Researcher: The target is the Por secretion system C-terminal sorting domain-containing protein from Epilithonimonas.

Target sequence: MVTLAADNSGKNGILIYKDNENFIVKSENNLDEVSVYDTVGRLIYISKNAKKEVLINKNNLPEGMYIIKAISRNTTITKKVLK

Starting antibody Fv, numbered sequentially along each chain: VH: EVQLQQSGPDLVKPGASVKISCKTSGYSFTYSAIHWVKQSHGKSLEWIGGIQSDIGFKSYNQKFKDKATMTVDKSSSTGYMELRSLTSEDSAVYYCTRIGIRYIGGSEEIYWGQGTLVTVSS VL: DIQMTQTTSSLSASLGDRVTITCSASQGIKNYLNWYQQKPDGTVKLLIYYASNLASGVPSRFSGSGSGTDYSLTISNLEPEDIATYYCQQDASSTLTFGGGTKLEIK

Modelled complex:
């Protein structure tokens, strides 16, 4: 989320980043939810009860800003990621 | 059943403000966004903006960023739009719409409210 | 902003006809295009999303096609309840825009 730009630190045990093919979410604990939103609030992707890593293929997404939300245990983190 | 129930019509004076409500039911509020659309008499639809109810992200059409303010109340599953400094150009029907999921293999779930007539007159 | 153009503002057809309504974008929108039906009482519903996908509960006589900048909504076997205004709308960019609408009347 835009208002939480400083909250993507590894201290929460959740990392959100990208490579050439995917948005990537990694966590020390199993991920209860990973979701991706576009800038108009559409839910582009959701995965529930995932393991410790989620790969989200971005090749067919339009260029632009995306908001990635990840939940693990009592921790919720959001991060803005450009494609 | 999915419902978006908007507040009733308003007749208001120039310079005043109006706040339109959009109560939603029969659908998950968390994963959807509420969008607002203006339709002036005899004219096309104009997108005002959208607000995502869980993460609170707002996006406004630049044309309306100084006219409209969108908010949500999660506890009542209700979206709001306030229009300020009303003029005759703001007289229109205003719709709320609910945007759902777009992902591989998923269907788009868009539903519209019934519309709210706002009339600005002396 | 991406401009959406529906060059036909009104259209008259007979029951049972096949009707095609067109919509063009000022730039490519990669099938991020929706079609809406607005009934005379103001009620709006989604017909087609992502250019060609039929929305839930919409009769199969409605279909969408197109790519790039040029898109079409087709109504086969026109019925009385199809009296409405039809709008295209793009959601390829961060600013959503609508076509001017095509009003369909049955003769």
């Amino acid at each position: 989320m835009v208002t939480l730009a400083a909250d993507n630190s590894g201290k929460n045990g959740i990392l959100i980043y990208k490579d050439n093919e995917n948005f990537i979410v990694k966590s020390e604990n199993n991920l209860d939810e990973v979701s991706v939103y576009d800038t108009v609030g559409r839910l582009i992707y959701i995965s529930k009860n995932a393991k410790k890593e989620v790969l989200i293929n971005k090749n067919n997404l339009p260029e632009g800003m995306y908001i990635i939300k990840a939940i693990s245990r009592n921790t919720t983190i959001t991060k803005k990621v450009l494609k | 059943e999915v419902q978006l129930q908007q507040s009733g019509p308003d007749l208001v004076k120039p310079g005043a403000s109006v706040k339109i409500s959009c109560k939603t039911s029969g659908y998950s509020f968390t994963y959807s966004a509420i969008h607002w659309v203006k339709q002036s008499h005899g004219k096309s639809l104009e997108w005002i903006g959208g607000i995502q109810s869980d993460i609170g992200f707002k996006s406004y059409n630049q044309k309306f960023k100084d006219k409209a303010t969108m908010t949500v109340d999660k506890s009542s599953s209700t979206g709001y739009m306030e229009l300020r400094s009303l003029t005759s150009e703001d007289s229109a029907v205003y719709y709320c719409t609910r945007i759902g999921i777009r992902y591989i293999g998923g269907s788009e779930e868009i539903y519209w409210g019934q519309g709210t007539l706002v009339t600005v007159s002396s | 902003d991406i401009q959406m153009t529906q060059t036909t503002s009104s259209l008259s057809a007979s029951l049972g006809d096949r009707v095609t309504i067109t919509c063009s974008a000022s730039q490519g929108i990669k099938n991020y295009l929706n079609w809406y039906q607005q009934k005379p009482d103001g009620t709006v519903k989604l017909l087609i999303y992502y250019a060609s996908n039929l929305a839930s509960g919409v009769p199969s006589r409605f279909s969408g096609s197109g790519s790039g900048t040029d898109y079409s909504l087709t109504i086969s076997n026109l019925e009385p309840e199809d009296i409405a205004t039809y709008y295209c709308q793009q959601d390829a960019s961060s600013t959503l825009t609508f076509g001017g609408g095509t009003k369909l009347e049955i003769k």

Modeller: All the structures and binding effects here are computational predictions, not measurements.

Researcher: Is VH A33→T with VL Y32→A a favourable change for binding?

Modeller: No, it is predicted to be unfavourable, so the starting design remains the baseline. VH A33 in CDR-H1 rests against target G41, and VL Y32 in CDR-L1 against target P62. The variant has no reliable pose. Threonine may crowd the glycine, or alanine may leave the proline uncovered.

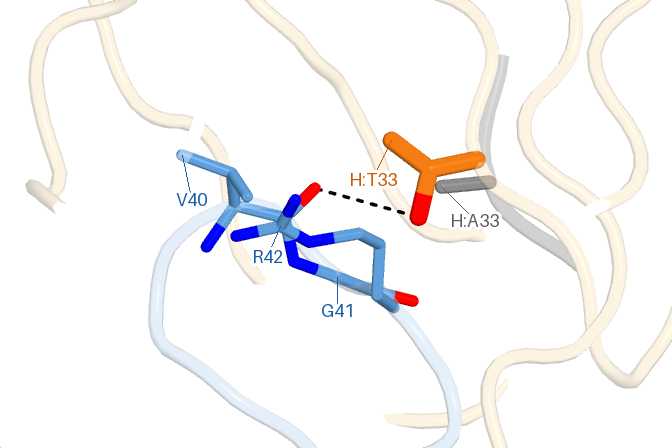
VH A33→T near target V40, G41 and R42, with the old side chain gray, the new one orange and target residues blue. Only one of the repeated predictions is pictured each time, with dashes for its possible hydrogen bonds; a bond that most other predictions lack is treated as absent in the text.

Researcher: Where does VH D54→K stand relative to the baseline?

Modeller: Behind it in predicted binding. This CDR-H2 aspartate forms a salt bridge with K69 on a target strand. With lysine, the placement becomes uncertain, plausibly because two positive charges now face each other.

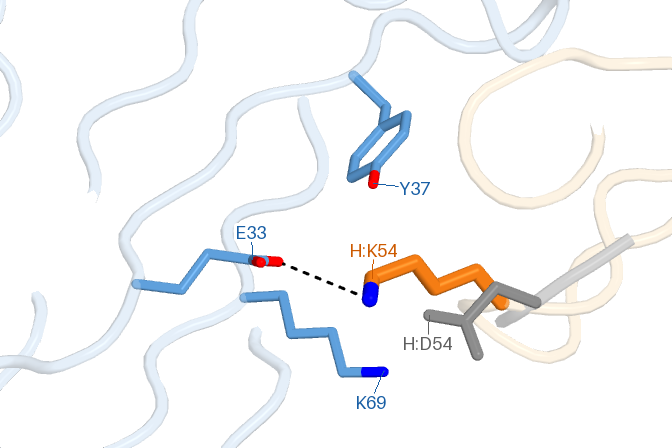
VH D54→K with target E33, Y37 and K69.

Researcher: Does VH I101→T with VH R102→G, both in CDR-H3, hold the target more firmly?

Modeller: No, about as firmly in the prediction, so the baseline stays. Threonine still touches target L43, and glycine keeps the backbone hydrogen bond to that residue, which needs no side chain. Removing arginine loses packing against target R42 but also relieves a like-charge pairing, so the effects may cancel. VH I104 gains contact with target N60.

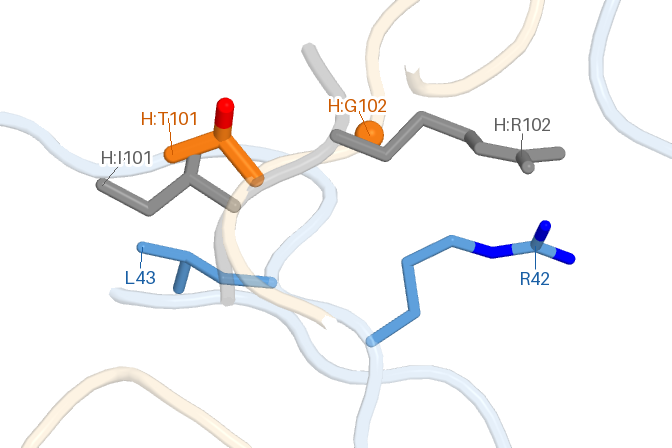
VH I101→T and R102→G with target R42 and L43.

Researcher: Is VH A33→T favourable when paired with VL L96→Y?

Modeller: No, it is predicted to be strongly unfavourable, and no convincing pose emerges. In the baseline, VL L96 in CDR-L3 meets target V40, next to the G41 that VH A33 covers. Larger residues may not fit around this loop. Both variants containing VH T33 fall behind, but neither isolates it.

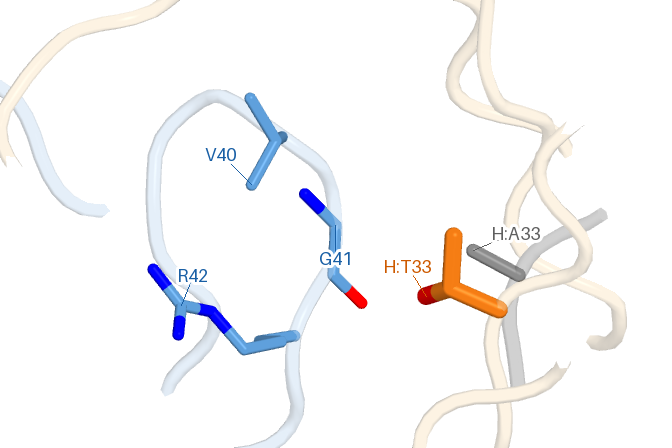
VH A33→T with target V40, G41 and R42.

Researcher: How does VH Q52→N with VL D91→R compare?

Modeller: It is predicted to trail the baseline. VH Q52 in CDR-H2 lies against target Y37 and G41, while VL D91 in CDR-L3 holds target R42 through a salt bridge, a backbone hydrogen bond and packing. The new pose is unresolved, but asparagine has less reach, and arginine would probably repel target R42.

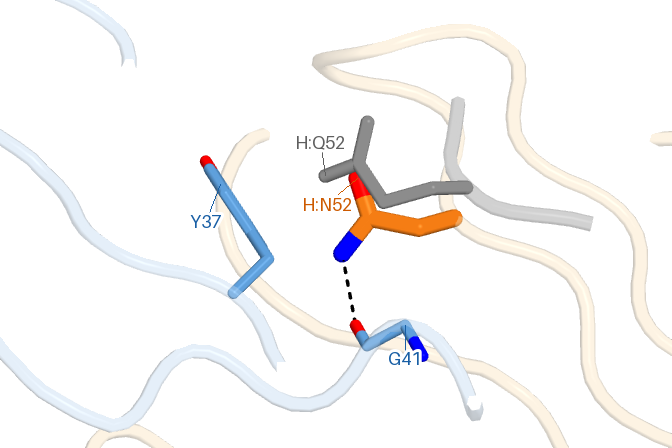
VH Q52→N with target Y37 and G41.

Researcher: Do VH I55→F and VH F57→Q give a firmer hold?

Modeller: No, the expected hold is weaker. These CDR-H2 residues share target I67, with VH I55 also covering target Y37 and VH F57 covering target T39. The variant cannot be placed with confidence. A bulky ring at 55 or a polar amide at 57 could disturb this largely hydrophobic patch.

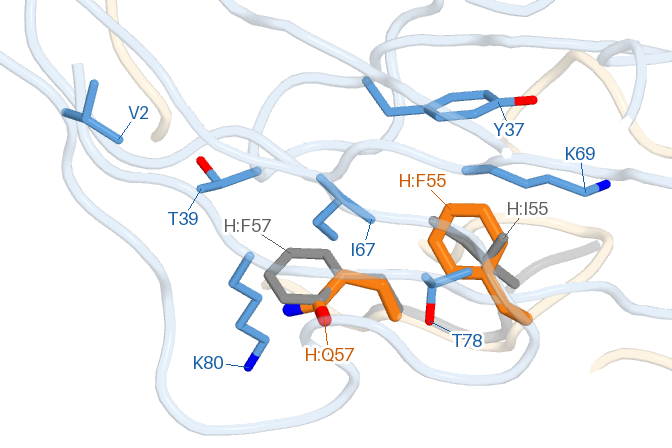
VH I55→F and F57→Q near target Y37, T39, I67 and K69.

Researcher: Is VH Y31→E with VL S94→R favourable?

Modeller: No, the prediction is unfavourable. VH Y31 in CDR-H1 hydrogen-bonds to target E33 and K48 and lies against target L43 and I46. VL S94 in CDR-L3 only brushes target T39 and V40. Without a dependable new pose, I can only suggest that glutamate sacrifices ring packing and repels target E33, or that arginine crowds the loop.

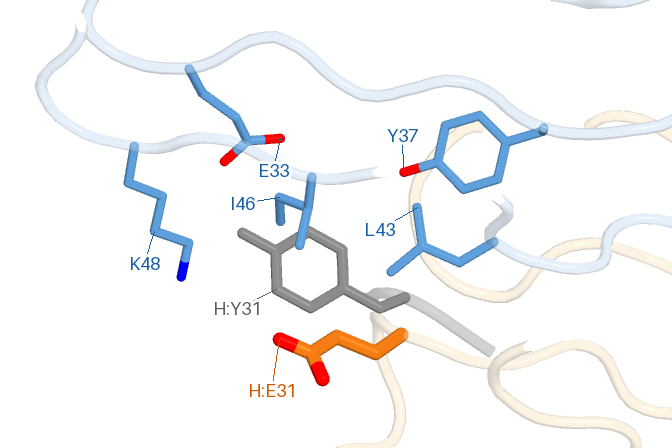
VH Y31→E with target E33, L43, I46 and K48.

Researcher: Where does VH S32→Y with VH G105→P stand?

Modeller: Ahead in predicted binding, and it becomes the baseline. Neither position, in CDR-H1 and CDR-H3 respectively, touches the target consistently before or after. Elsewhere, VH I55 gains contact with target K69, and VH S59 hydrogen-bonds to the backbone of target T39. VH Y31 lets go of target E33, and VL D91 stops packing against target R42. The swaps may act through loop shape, since proline restricts a backbone that glycine leaves free, but their contributions cannot be separated.

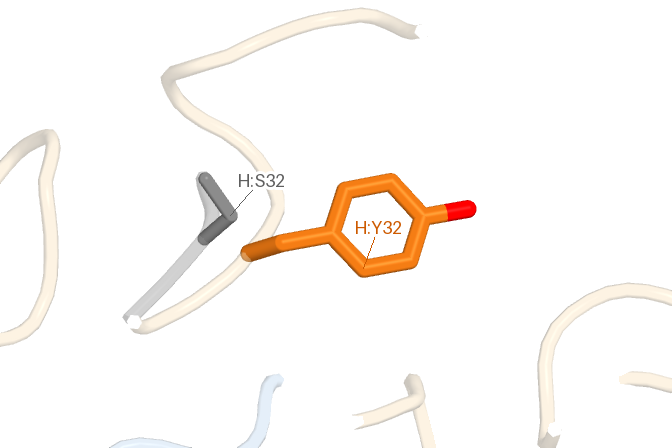
VH S32→Y, with no target residue close enough to be drawn.

Researcher: Does VH I104→G leave the target bound more firmly?

Modeller: No, less firmly by the prediction. Neither side chain state at this CDR-H3 position makes lasting target contact, and the variant even adds packing between VH R102 and target I44, and between VL D91 and target R42. The contacts don't explain the decline, though glycine may loosen the loop.

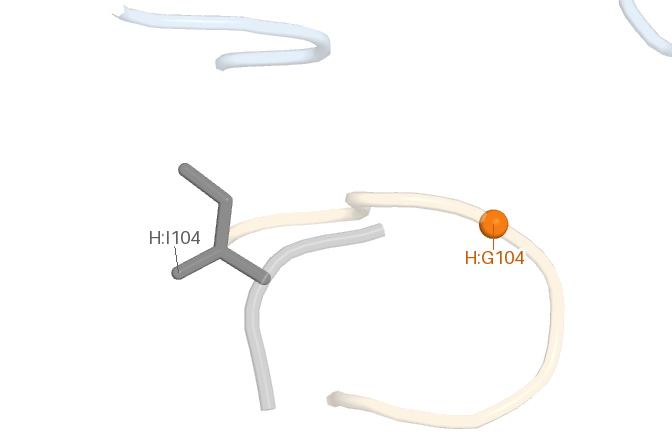
VH I104→G, with the old binder laid onto the new pose and no target residue close enough to be drawn.

Researcher: Is VH I101→P with VH R102→G a favourable change?

Modeller: No, it is computed to be much worse, with no trustworthy pose. In the baseline, VH I101 touches target L43, and the backbone of VH R102 bonds to it. Glycine at 102 was tolerated beside threonine, so perhaps the proline, or its pairing with glycine, upsets the backbone geometry that this bond needs.

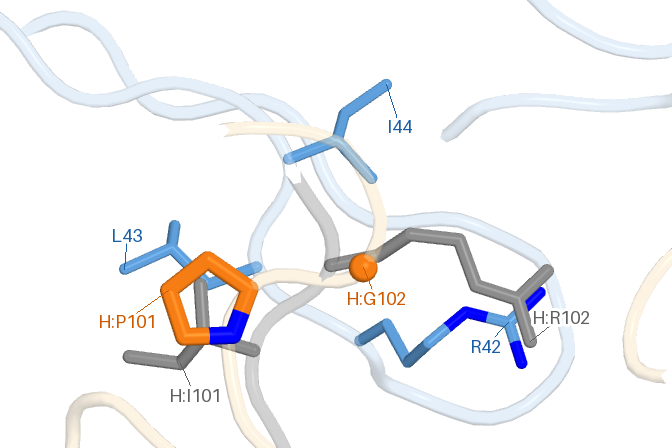
VH I101→P and R102→G with target R42, L43 and I44.

Researcher: Where does VH Y31→R with VH Y103→V fall?

Modeller: Behind the baseline, as modelled. Arginine trades the tyrosine's packing on target I46 and hydrogen bond to target K48 for a salt bridge with target E33, while sitting near the like-charged K48. In CDR-H3, valine loses the contacts that VH Y103 makes with target I44 and L61. The pose shifts: VH Q52 leaves target Y37 and G41, and VH F57 moves from target I67 to V40. Losing the ring at 103 may remove an anchor.

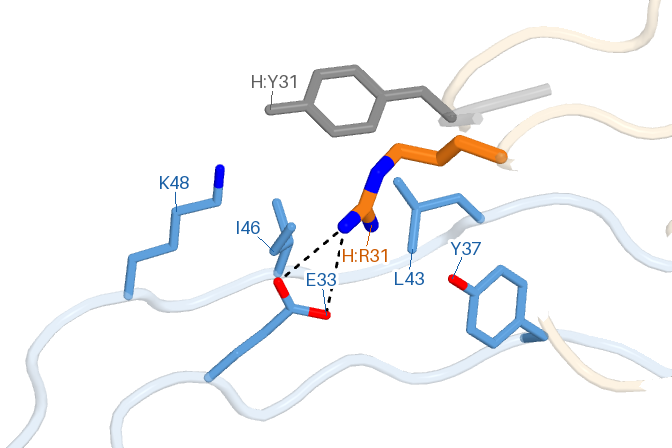
VH Y31→R with target E33, Y37, L43, I46 and K48.

Researcher: Does VH Y31→R with VH I101→P bind more firmly?

Modeller: Yes, it is predicted to, and both swaps enter the baseline. Arginine gives up the tyrosine's hydrogen bond and merely grazes target L43 and I46, while proline keeps the contact with L43. The main gain is at VH I104, which now lies against target L43, I44 and Y45. Proline may steer CDR-H3 onto this stretch, although the pair shares the credit. Each swap fell behind with another partner, so context seems to matter.

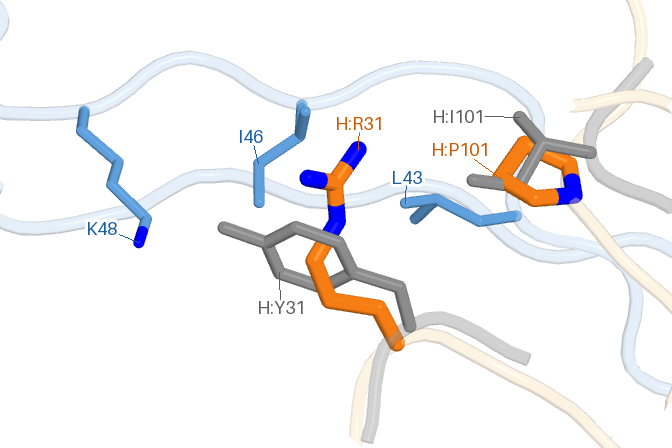
VH Y31→R and I101→P with target L43, I46 and K48.

Researcher: Is VL A92→Y favourable?

Modeller: No, it is predicted to be markedly unfavourable. The CDR-L3 alanine has no persistent target contact, whereas tyrosine reaches target P62. However, VH I104 loses target I44 and Y45, and VH I55 loses target K69. The added bulk may tilt the target away from these heavy-chain contacts.

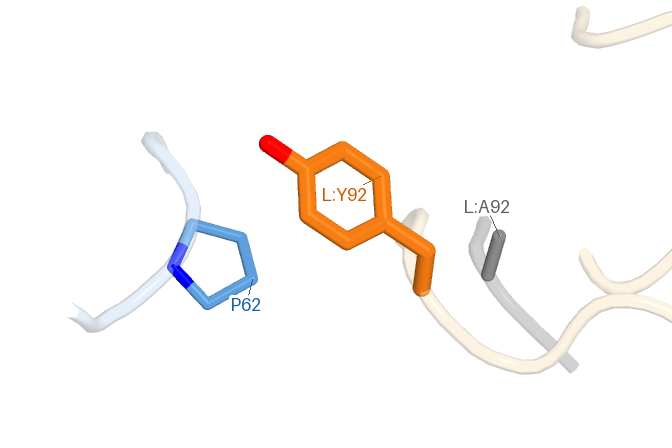
VL A92→Y with target P62.

Researcher: How does VH I55→L compare with the baseline?

Modeller: It comes out ahead in predicted binding and is the new baseline. Leucine keeps target Y37 and K69 but releases I67. Nearby, VH F57 gains target Y37 and G41 while leaving K80, VH S59 meets target V40, and VH D54 no longer sits close to the like-charged target E33. Moving the side chain's branch further from the backbone may let CDR-H2 settle better without adding bulk.

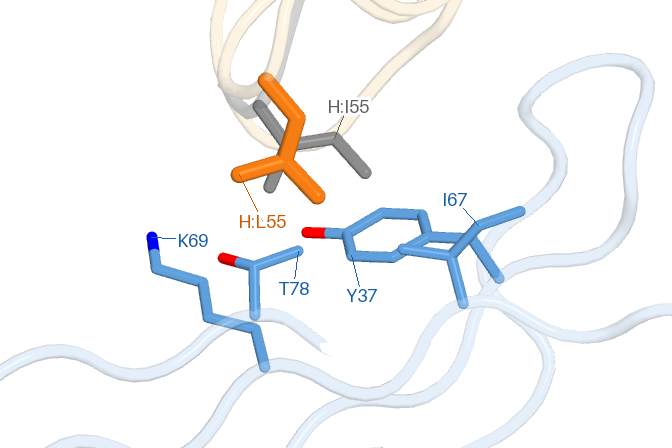
VH I55→L with target Y37, I67, K69 and T78.

Researcher: On this baseline, does VH I104→G give a firmer hold?

Modeller: No, the predicted hold is far weaker. Glycine loses all of the isoleucine's packing against target L43, I44 and Y45. VH R102 gains target I44, and VL D91 regains its salt bridge with target R42, but these do not compensate. The penalty exceeds the earlier one, probably because the isoleucine now contacts the target directly.

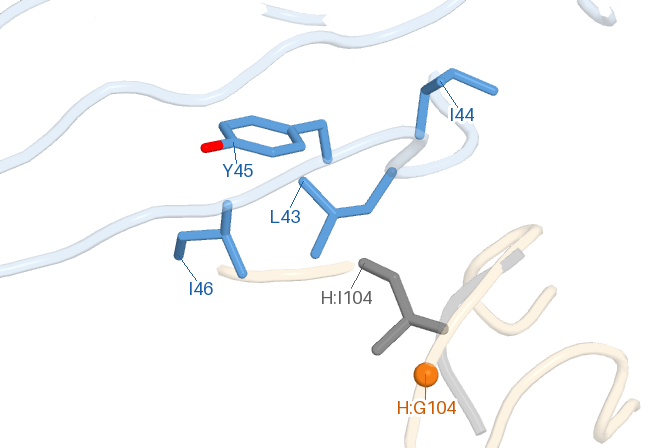
VH I104→G with target L43, I44, Y45 and I46.

Researcher: Which design is best overall?

Modeller: The one carrying VH Y31→R, S32→Y, I55→L, I101→P and G105→P, with VL unchanged. It is predicted to bind far better than the start, with a confidently modelled interface.

Its sequence: VH: EVQLQQSGPDLVKPGASVKISCKTSGYSFTRYAIHWVKQSHGKSLEWIGGIQSDLGFKSYNQKFKDKATMTVDKSSSTGYMELRSLTSEDSAVYYCTRIGPRYIPGSEEIYWGQGTLVTVSS VL: DIQMTQTTSSLSASLGDRVTITCSASQGIKNYLNWYQQKPDGTVKLLIYYASNLASGVPSRFSGSGSGTDYSLTISNLEPEDIATYYCQQDASSTLTFGGGTKLEIK

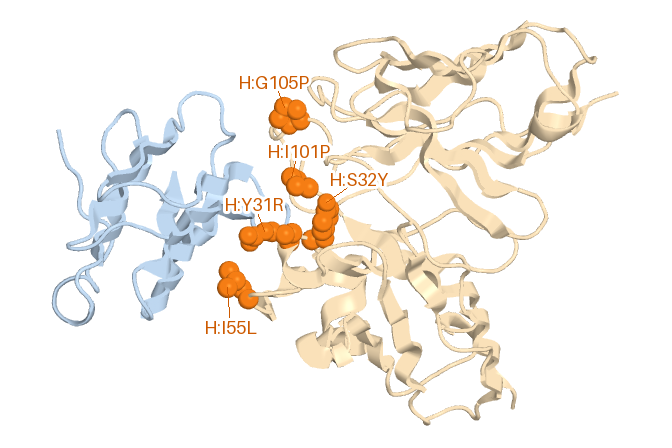
The whole final complex, with the target pale blue, the binder pale orange and side chains that differ from the start as orange spheres.

Researcher: What does this target want from a binder?

Modeller: The predictions favour a close fit around its T39–L43 loop and coverage of the flanking strands. VH H35, W47 and S59 surround target V40, with H35 hydrogen-bonding to its backbone, and the small VH A33 lies against target G41. VH I99 and VL D91 meet target R42.

On one side, they favour hydrophobic CDR-H3 side chains: VH P101 on target L43, the aromatic VH Y103 on I44 and L61, and VH I104 along L43 to Y45, with the backbone of VH 102 bonded to L43. In this final model, VH R31 pairs with target E33, though it remains near K48. On the other side, they favour VH Q52, leucine at VH 55 and an aromatic ring at VH 57 over the target's Y37 and I67 patch, with an acid at VH 54 facing target K69.

Single swaps argue against lysine at VH 54, glycine at VH 104 and tyrosine at VL 92. Paired swaps suggest, less certainly, avoiding extra bulk around target V40 and G41, a positive charge at VL 91, loss of the ring at VH 103, and proline followed by glycine at VH 101 and 102.